Q: A phenylalanine sits among charged side chains on a helix of the target, a macrophage migration inhibitory factor family protein from Marinomonas.

Its sequence is: MFRIRVRGLPFEDLEFLSERLIRKLASLTDLPASLFTLEYEKSIYLSVAGASSGFPYFEISWLNSSPQLKPKIATSIEELVRTAVEPQQEIVVVFHDIDEQNYFKNGKHV

The starting antibody Fv is: VH: QVQLQESGPGLVAPSQSLSITCTVSGFSLRRYYVNWVRQPPGKGLEWLGMIALRDYTAYNSALKSRLSISKDNSKSQVFLKMNSLHTDDTARYYCARMDQHGLDYWGQGTTVTVSS VL: DIVLTQSPASLSASVGETVTITCRASGNIYNELAWYQQKQGKSPQLLVYYANDLADGVPSRFSGSGSGTQYSLKINSLQPDDFGSYYCQHYNTGPYTFGGGTKLEIK

Predicted starting complex, target first:
Amino acid sequence: MFRIRVRGLPFEDLEFLSERLIRKLASLTDLPASLFTLEYEKSIYLSVAGASSGFPYFEISWLNSSPQLKPKIATSIEELVRTAVEPQQEIVVVFHDIDEQNYFKNGKHV
Amino acid sequence: QVQLQESGPGLVAPSQSLSITCTVSGFSLRRYYVNWVRQPPGKGLEWLGMIALRDYTAYNSALKSRLSISKDNSKSQVFLKMNSLHTDDTARYYCARMDQHGLDYWGQGTTVTVSS
Amino acid sequence: DIVLTQSPASLSASVGETVTITCRASGNIYNELAWYQQKQGKSPQLLVYYANDLADGVPSRFSGSGSGTQYSLKINSLQPDDFGSYYCQHYNTGPYTFGGGTKLEIK
């Protein structure tokens, strides 16, 4: 299981990047693409002056992660997302490692 | 229908600058990347650079100090500029659309000859 | 930068034959490889992307394969229209690069 939640990026831009993003991460991890889910999350960002556009924020929940691959995954996401945002836009990637004992599917350990 | 057309100067003197315009139709420059590729006479294809959805650019490492790519979304135009021309810059220059995985539509190209 | 080494540089074959062109990358490109056909005097046309997916309208006698650093384009049952030049190209990390090309000529 490799789940990617994304906020702070317009749906149309994430949709455009989606196939390449999933294929690249599947190749990097040597995992089948079917293990990857990409979720668009609509969010409203607030600041002192009211609503703001926010920034692209990628949360990756990864079952039985390979910590040595995290830098390459993060830079690969940044490289792809950079093509869809302003050149100076901050892009954030966060990893959430999932231990098997904390992951249940259809009521069972996977 | 998707079309790209290059318009350039034809003949340019060495040490001068090159400007080529790519005019596109049938798609939005906000939804697709545009790449620049050149081909010297009798030789292979050389990638020059690209401009992405929101003006992010990337360039051929050997040429990046001489290259500039920009666009005007409202005019559906992409611009290539190259400074300090050499005779080795003589080539056919293409612009091409890129979706997620490749250069799926190409212009016909425009020939630029660098000669005194 | 990733260097793509294409072989052979030229190849002669007859209509109906099967040919294979190879492309070797200087580092892992994670299947982010495309193949282009360029006929004499024409612009290149996309044949294959992501190493093994055919572009729309490309005949099934073309096939791509490979992974990591080793990639191939195979053309079964050559037709007269297949003669021309073939280029591989990676789009893994910038800058992108092309292979040196393969000229496929009629024997």

How do they meet?

A: The binder's heavy chain (HC) covers that residue, Phe16, and the stretch around Thr83, while its light chain (LC) faces Arg20, Arg23, Lys24 and Ser27. Residues without HC or LC are the target's, and numbering is sequential along each chain. All structures and binding effects here are computed, not measured, and may be mistaken.

Q: HC Tyr33 contacts Phe16 and hydrogen-bonds to Thr83. HC Arg54 forms a salt bridge with Asp13 and touches Ala84 and Val85. After HC Tyr33→Leu and HC Arg54→Tyr, how well does this candidate bind?

A: Probably better, and it becomes the best design so far. HC Leu33 keeps the packing without the hydrogen bond. HC Tyr54 hydrogen-bonds to Asp13 and lies against Ala84, Val85 and Glu86. Its ring may cover this patch better, though either substitution could be responsible.

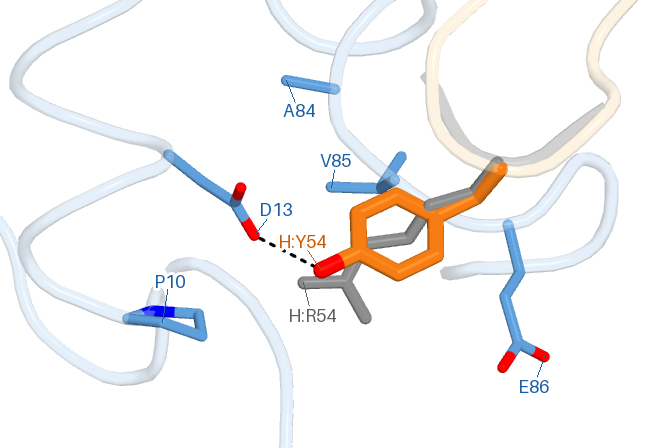
HC Arg54→Tyr near Asp13, Ala84, Val85 and Glu86, with the old side chain gray, the new one orange and target residues blue. Here and below, any dashes link polar atoms that lie close in one sampled model; some don't hold up in repeat predictions, and the text doesn't count them.

Q: HC Ala52 touches Thr83, HC Leu53 contacts Phe16 and Ala84, HC Asp55 grazes Pro87, and LC Tyr91 binds Arg20. True or false: HC Ala52→Leu, HC Leu53→Val, HC Asp55→Ala and LC Tyr91→Asp would boost affinity.

A: False; predicted affinity falls sharply, and no reliable pose emerges. Crowding at Thr83 or reduced cover of Phe16 could contribute.

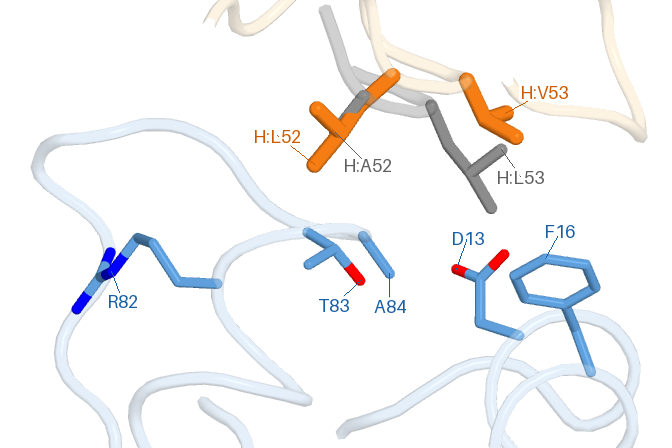
HC Leu53→Val and HC Ala52→Leu near Phe16, Thr83 and Ala84.

Q: HC Gln100 hydrogen-bonds to the backbone of Phe16, Glu19 and Arg20, and LC Tyr50 rests against Arg20 and Arg23. What is the net effect of HC Gln100→Ala with LC Tyr50→Lys?

A: A predicted loss in binding. The alanine touches only Arg20. The lysine pairs with Glu19, but LC Asp53 loses its salt bridge to Arg23. The new pair apparently cannot repay the lost polar contacts.

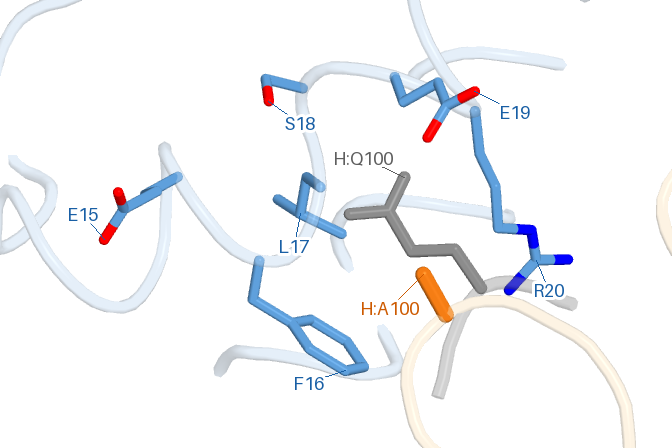
HC Gln100→Ala beside Phe16, Leu17, Glu19 and Arg20.

Q: HC Tyr54 spans Asp13 and Ala84 through Glu86, and HC Tyr56 leans on Arg82. Do HC Tyr54→Ile and HC Tyr56→His weaken binding?

A: Yes, greatly, by prediction, with no dependable pose. Isoleucine cannot hydrogen-bond to Asp13 and histidine offers a smaller ring, so either might matter.

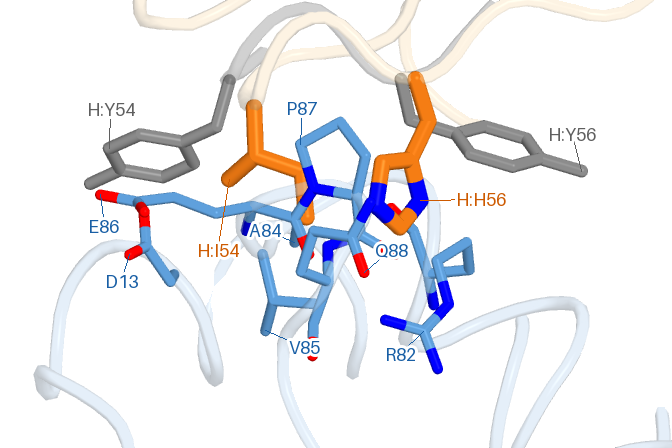
HC Tyr54→Ile and HC Tyr56→His near Asp13, Arg82 and Val85, with the variant laid onto the earlier design's pose.

Q: With HC Tyr54 reaching Asp13 and HC Gln100 against the Phe16 helix, how does binding fare after HC Tyr54→Asn and HC Gln100→Arg?

A: Probably far worse, and the binder's placement is uncertain. Asparagine may be too short, while arginine would bring bulk and positive charge close to Arg20.

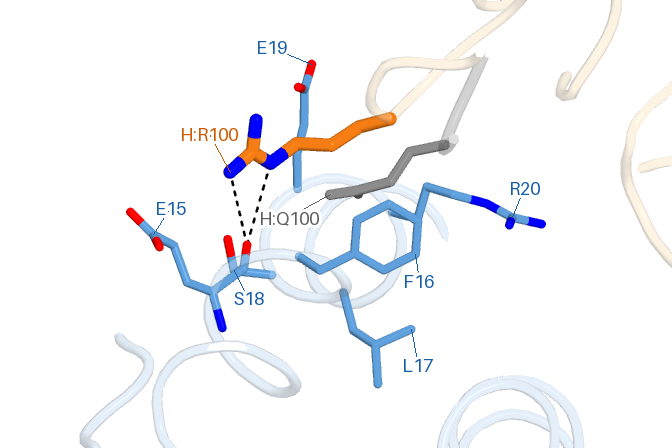
HC Gln100→Arg near Phe16, Glu19 and Arg20.

Q: LC Glu32 forms salt bridges with Arg20 and Lys24, and LC Asp53 with Arg23. True or false: LC Glu32→Tyr and LC Asp53→Trp would raise affinity.

A: False; computed affinity drops steeply. The tyrosine hydrogen-bonds to the backbone of Arg20 and Lys24, and the tryptophan lies against Glu19 and Arg23. The salt bridges are gone, suggesting that this basic face values opposite charge over aromatic packing.

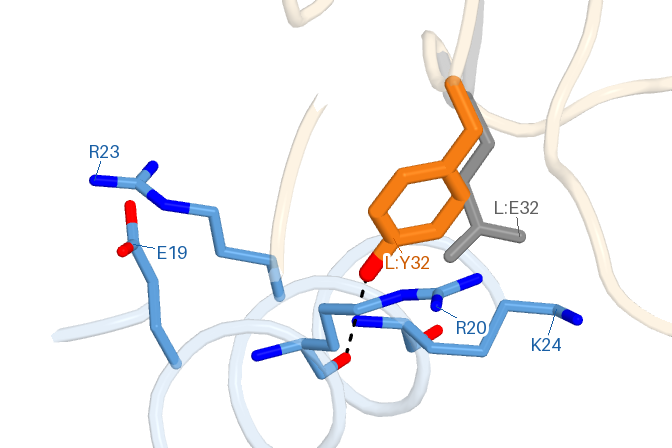
LC Glu32→Tyr beside Arg20, Arg23 and Lys24.

Q: LC Asn92 hydrogen-bonds to Lys24, and HC Tyr54 covers Asp13 and the Val85 loop. What is the net effect of HC Tyr54→Gly with LC Asn92→Asp?

A: A net loss is expected. The aspartate gains a salt bridge to Lys24, but the glycine hardly reaches the target. Losing the ring and its hydrogen bond plausibly outweighs that gain.

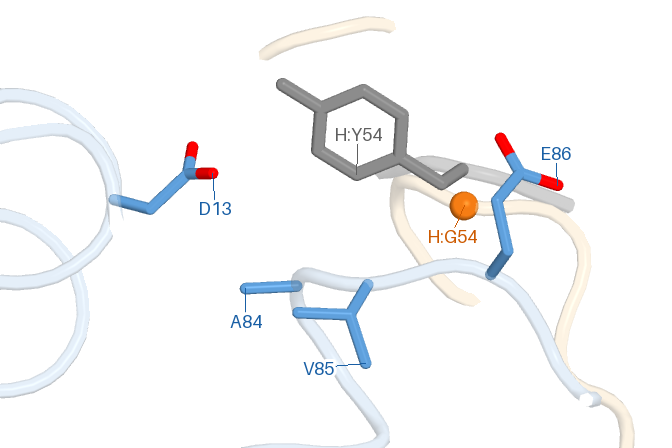
HC Tyr54→Gly near Asp13, Ala84, Val85 and Glu86.

Q: HC Leu33 contacts Phe16 and Thr83, HC Tyr54 binds Asp13, LC Tyr30 touches Ser27, Leu28 and Lys72, and LC Tyr50 meets Arg20 and Arg23. Do HC Leu33→Ile, HC Tyr54→Trp, LC Tyr30→Glu and LC Tyr50→Asp weaken binding?

A: Yes, severely, in the prediction. The isoleucine keeps the same partners, while the tryptophan covers the loop but misses Asp13. LC Glu30 pairs with Lys24 but gives up Ser27 and Lys72, and LC Asp50 pairs with Arg23 but sits near the like-charged Glu19. Extra salt bridges seem insufficient to offset these costs.

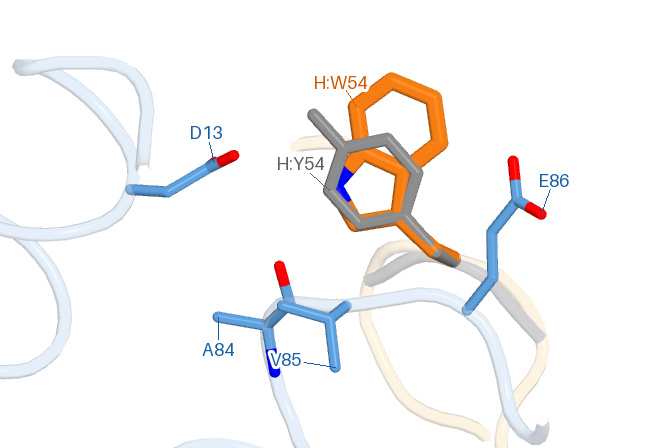
HC Tyr54→Trp near Asp13, Ala84, Val85 and Glu86.

Q: HC Leu33 and HC Tyr54 contact Phe16 and Asp13 respectively, HC Asp99 skims Phe16, and HC Leu103 has no lasting contact. How well does a candidate with HC Leu33→Tyr, HC Tyr54→Asn, HC Asp99→Gly and HC Leu103→Met bind?

A: Probably much less well. The tyrosine touches only Phe16, the asparagine only Ala84, and the glycine and methionine add nothing. HC Leu53 also loses its backbone hydrogen bond to Thr83, hinting that the loop has loosened.

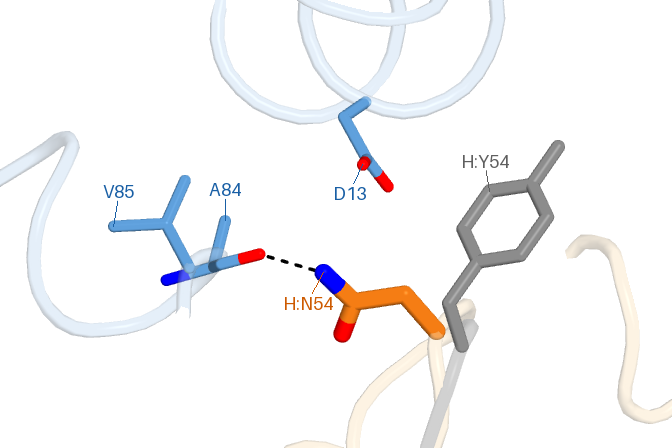
HC Tyr54→Asn near Asp13, Ala84 and Val85, with the old binder laid onto the new pose.

Q: HC Leu33 meets Phe16, HC Tyr54 Asp13, HC Tyr56 Arg82, and LC Tyr30 Ser27 and Lys72. True or false: HC Leu33→Met, HC Tyr54→Met, HC Tyr56→Met and LC Tyr30→Phe would improve affinity.

A: False; modelled affinity is far lower, without a trustworthy pose. Flexible methionines may replace rings poorly, but no single cause can be identified.

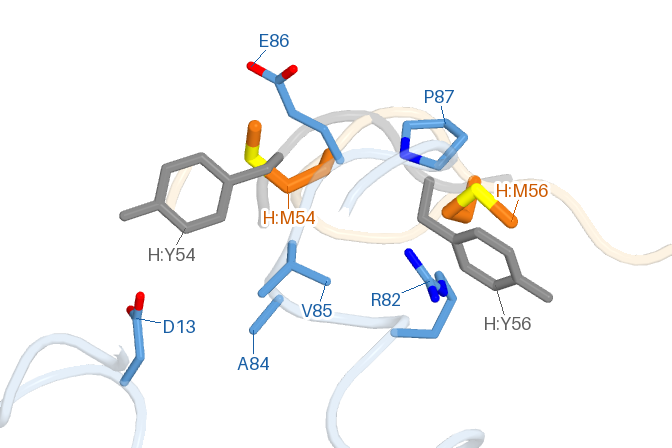
HC Tyr54→Met and HC Tyr56→Met near Asp13, Arg82, Val85 and Pro87.

Q: HC His101 hydrogen-bonds to Glu19, LC Glu32 and LC Asp53 pair with the basic face, and LC Tyr96 brushes Arg20. What is the net effect of HC His101→Tyr, LC Glu32→Gln, LC Asp53→Trp and LC Tyr96→Gln?

A: A large predicted loss. HC Tyr101 keeps the Glu19 bond, LC Trp53 only packs against Arg23, and the glutamines make little or no contact. LC Gln32 resembles glutamate in shape, so missing charge is again a likely cause.

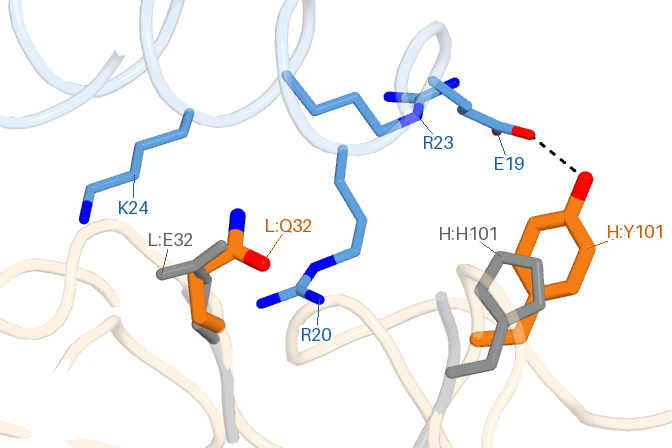
LC Glu32→Gln and HC His101→Tyr near Glu19, Arg20, Arg23 and Lys24.

Q: LC Glu32 bridges Arg20 and Lys24, while LC Thr93 just reaches Glu79. Do LC Glu32→Tyr and LC Thr93→Leu weaken binding?

A: Yes, the computed loss is large and the pose unresolved. LC Asp53 is retained here, which casts more suspicion on losing LC Glu32, although the leucine may contribute.

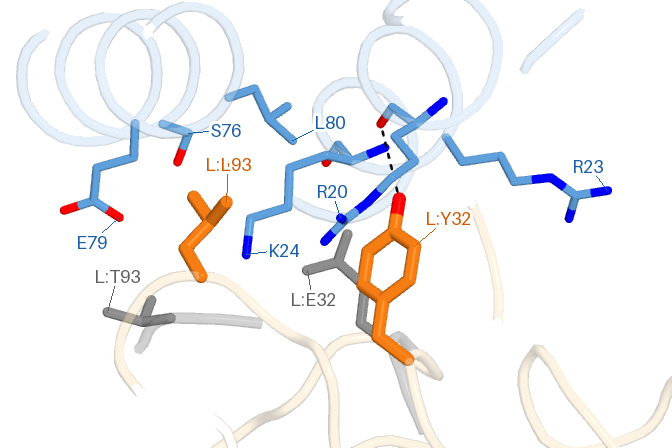
LC Glu32→Tyr and LC Thr93→Leu near Arg20, Lys24 and Glu79.

Q: HC Asp55 grazes Pro87, and LC Asn92 hydrogen-bonds to Lys24. After HC Asp55→Gly and LC Asn92→Asp, how well does the candidate bind?

A: Probably better, making it the best design so far. The aspartate forms a salt bridge with Lys24, and LC Tyr30 now contacts that lysine too, though HC His101 loses its Glu19 bond. The glycine adds no contact but might ease the loop's turn. The earlier loss with LC Asp92 therefore probably came from HC Gly54.

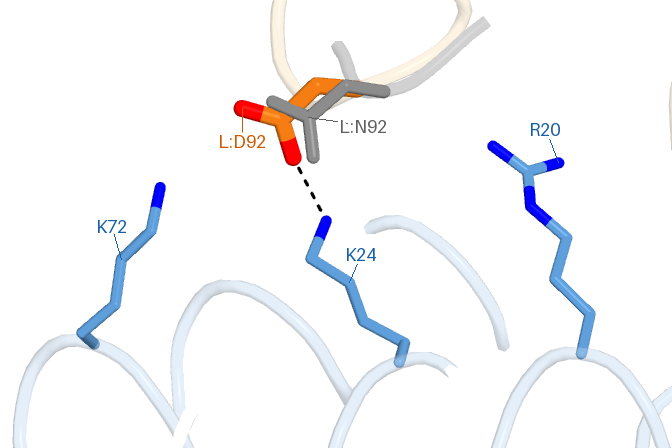
LC Asn92→Asp near Arg20, Lys24 and Lys72.

Q: LC Asn31 skims Ser27, while HC Leu103, LC Asn52 and LC Gly94 make no stable contact. True or false: HC Leu103→Met, LC Asn31→His, LC Asn52→Ser and LC Gly94→Phe would boost affinity.

A: True; predicted affinity rises, and all these substitutions enter the best design so far. LC His31 hydrogen-bonds to Ser27. LC Phe94 lies against Glu79 and Thr83, its backbone bonding to Glu79, and HC His101 regains its Glu19 bond. The methionine and serine stay clear of the target, so the wider footprint is the likeliest explanation.

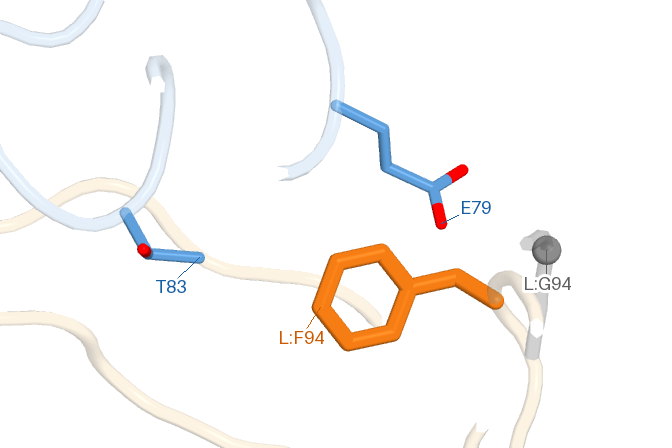
LC Gly94→Phe beside Glu79 and Thr83.

Q: HC Tyr56 rests on Arg82 and Pro87, and LC His31 bonds to Ser27. What is the net effect of HC Tyr56→Leu with LC His31→Glu?

A: Essentially none is predicted, so neither is kept. The leucine preserves the packing and adds Thr83, and the glutamate still bonds to Ser27, though some neighbouring contacts slip. Both positions seem to accept another side chain doing the same job.

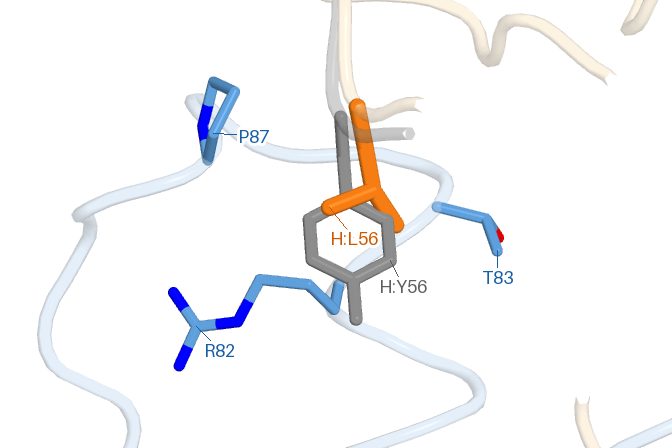
HC Tyr56→Leu beside Arg82, Thr83 and Pro87.

Q: HC Gly55 lightly touches Pro87, and LC Tyr50 lies along Arg23, hydrogen-bonding to its backbone. Do HC Gly55→Leu and LC Tyr50→Lys weaken binding?

A: Yes, the expected loss is large. The leucine gains nothing. The lysine pairs with Glu19 but sits close to the positive Arg23, and the hydrogen bonds to Ser27 and LC Glu32's salt bridge to Lys24 disappear. Repulsion may shift the light chain, though losing the glycine could also hurt.

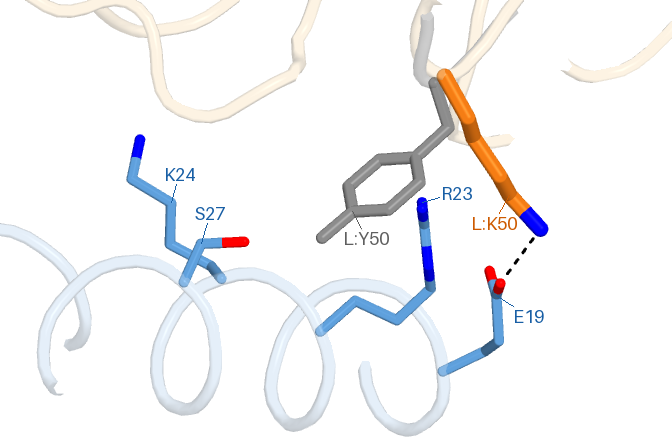
LC Tyr50→Lys near Glu19, Arg23, Lys24 and Ser27.

Q: Which design comes out best overall?

A: The one with HC Tyr33→Leu, HC Arg54→Tyr, HC Asp55→Gly, HC Leu103→Met, LC Asn31→His, LC Asn52→Ser, LC Asn92→Asp and LC Gly94→Phe. It is predicted to bind far better than the start, with a confidently modelled interface.

Its sequence is: VH: QVQLQESGPGLVAPSQSLSITCTVSGFSLRRYLVNWVRQPPGKGLEWLGMIALYGYTAYNSALKSRLSISKDNSKSQVFLKMNSLHTDDTARYYCARMDQHGMDYWGQGTTVTVSS VL: DIVLTQSPASLSASVGETVTITCRASGNIYHELAWYQQKQGKSPQLLVYYASDLADGVPSRFSGSGSGTQYSLKINSLQPDDFGSYYCQHYDTFPYTFGGGTKLEIK

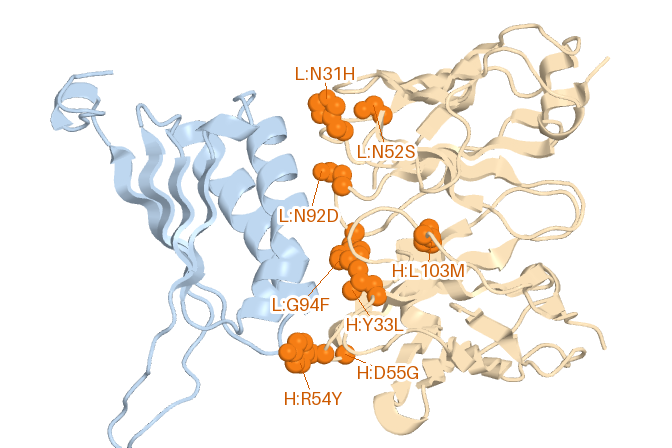
The whole final complex, with the target pale blue, the binder pale orange and side chains that differ from the start as orange spheres.

Q: What does this target want from a binder?

A: The predictions favor acids facing its basic helix: LC Glu32 for Arg20 and Lys24, LC Asp53 for Arg23, and LC Asp92 for Lys24. They favor leucines at HC 33 and HC 53 over Phe16, HC Gln100 against the same helix, and HC Tyr54, which both covers the Val85 loop and bonds to Asp13. At the edges, they favor LC Tyr30 over Leu28, a hydrogen-bonding group at LC 31 for Ser27, LC Phe94 against Glu79 and Thr83, and tyrosine or leucine at HC 56.

Since substitutions come in groups, individual credit remains an inference. With that caveat, the predictions argue against neutralizing LC Glu32 or LC Asp53, replacing HC Tyr54 or HC Gln100, and putting either charge at LC 50, where Glu19 and Arg23 lie close together and neutral tyrosine fares best.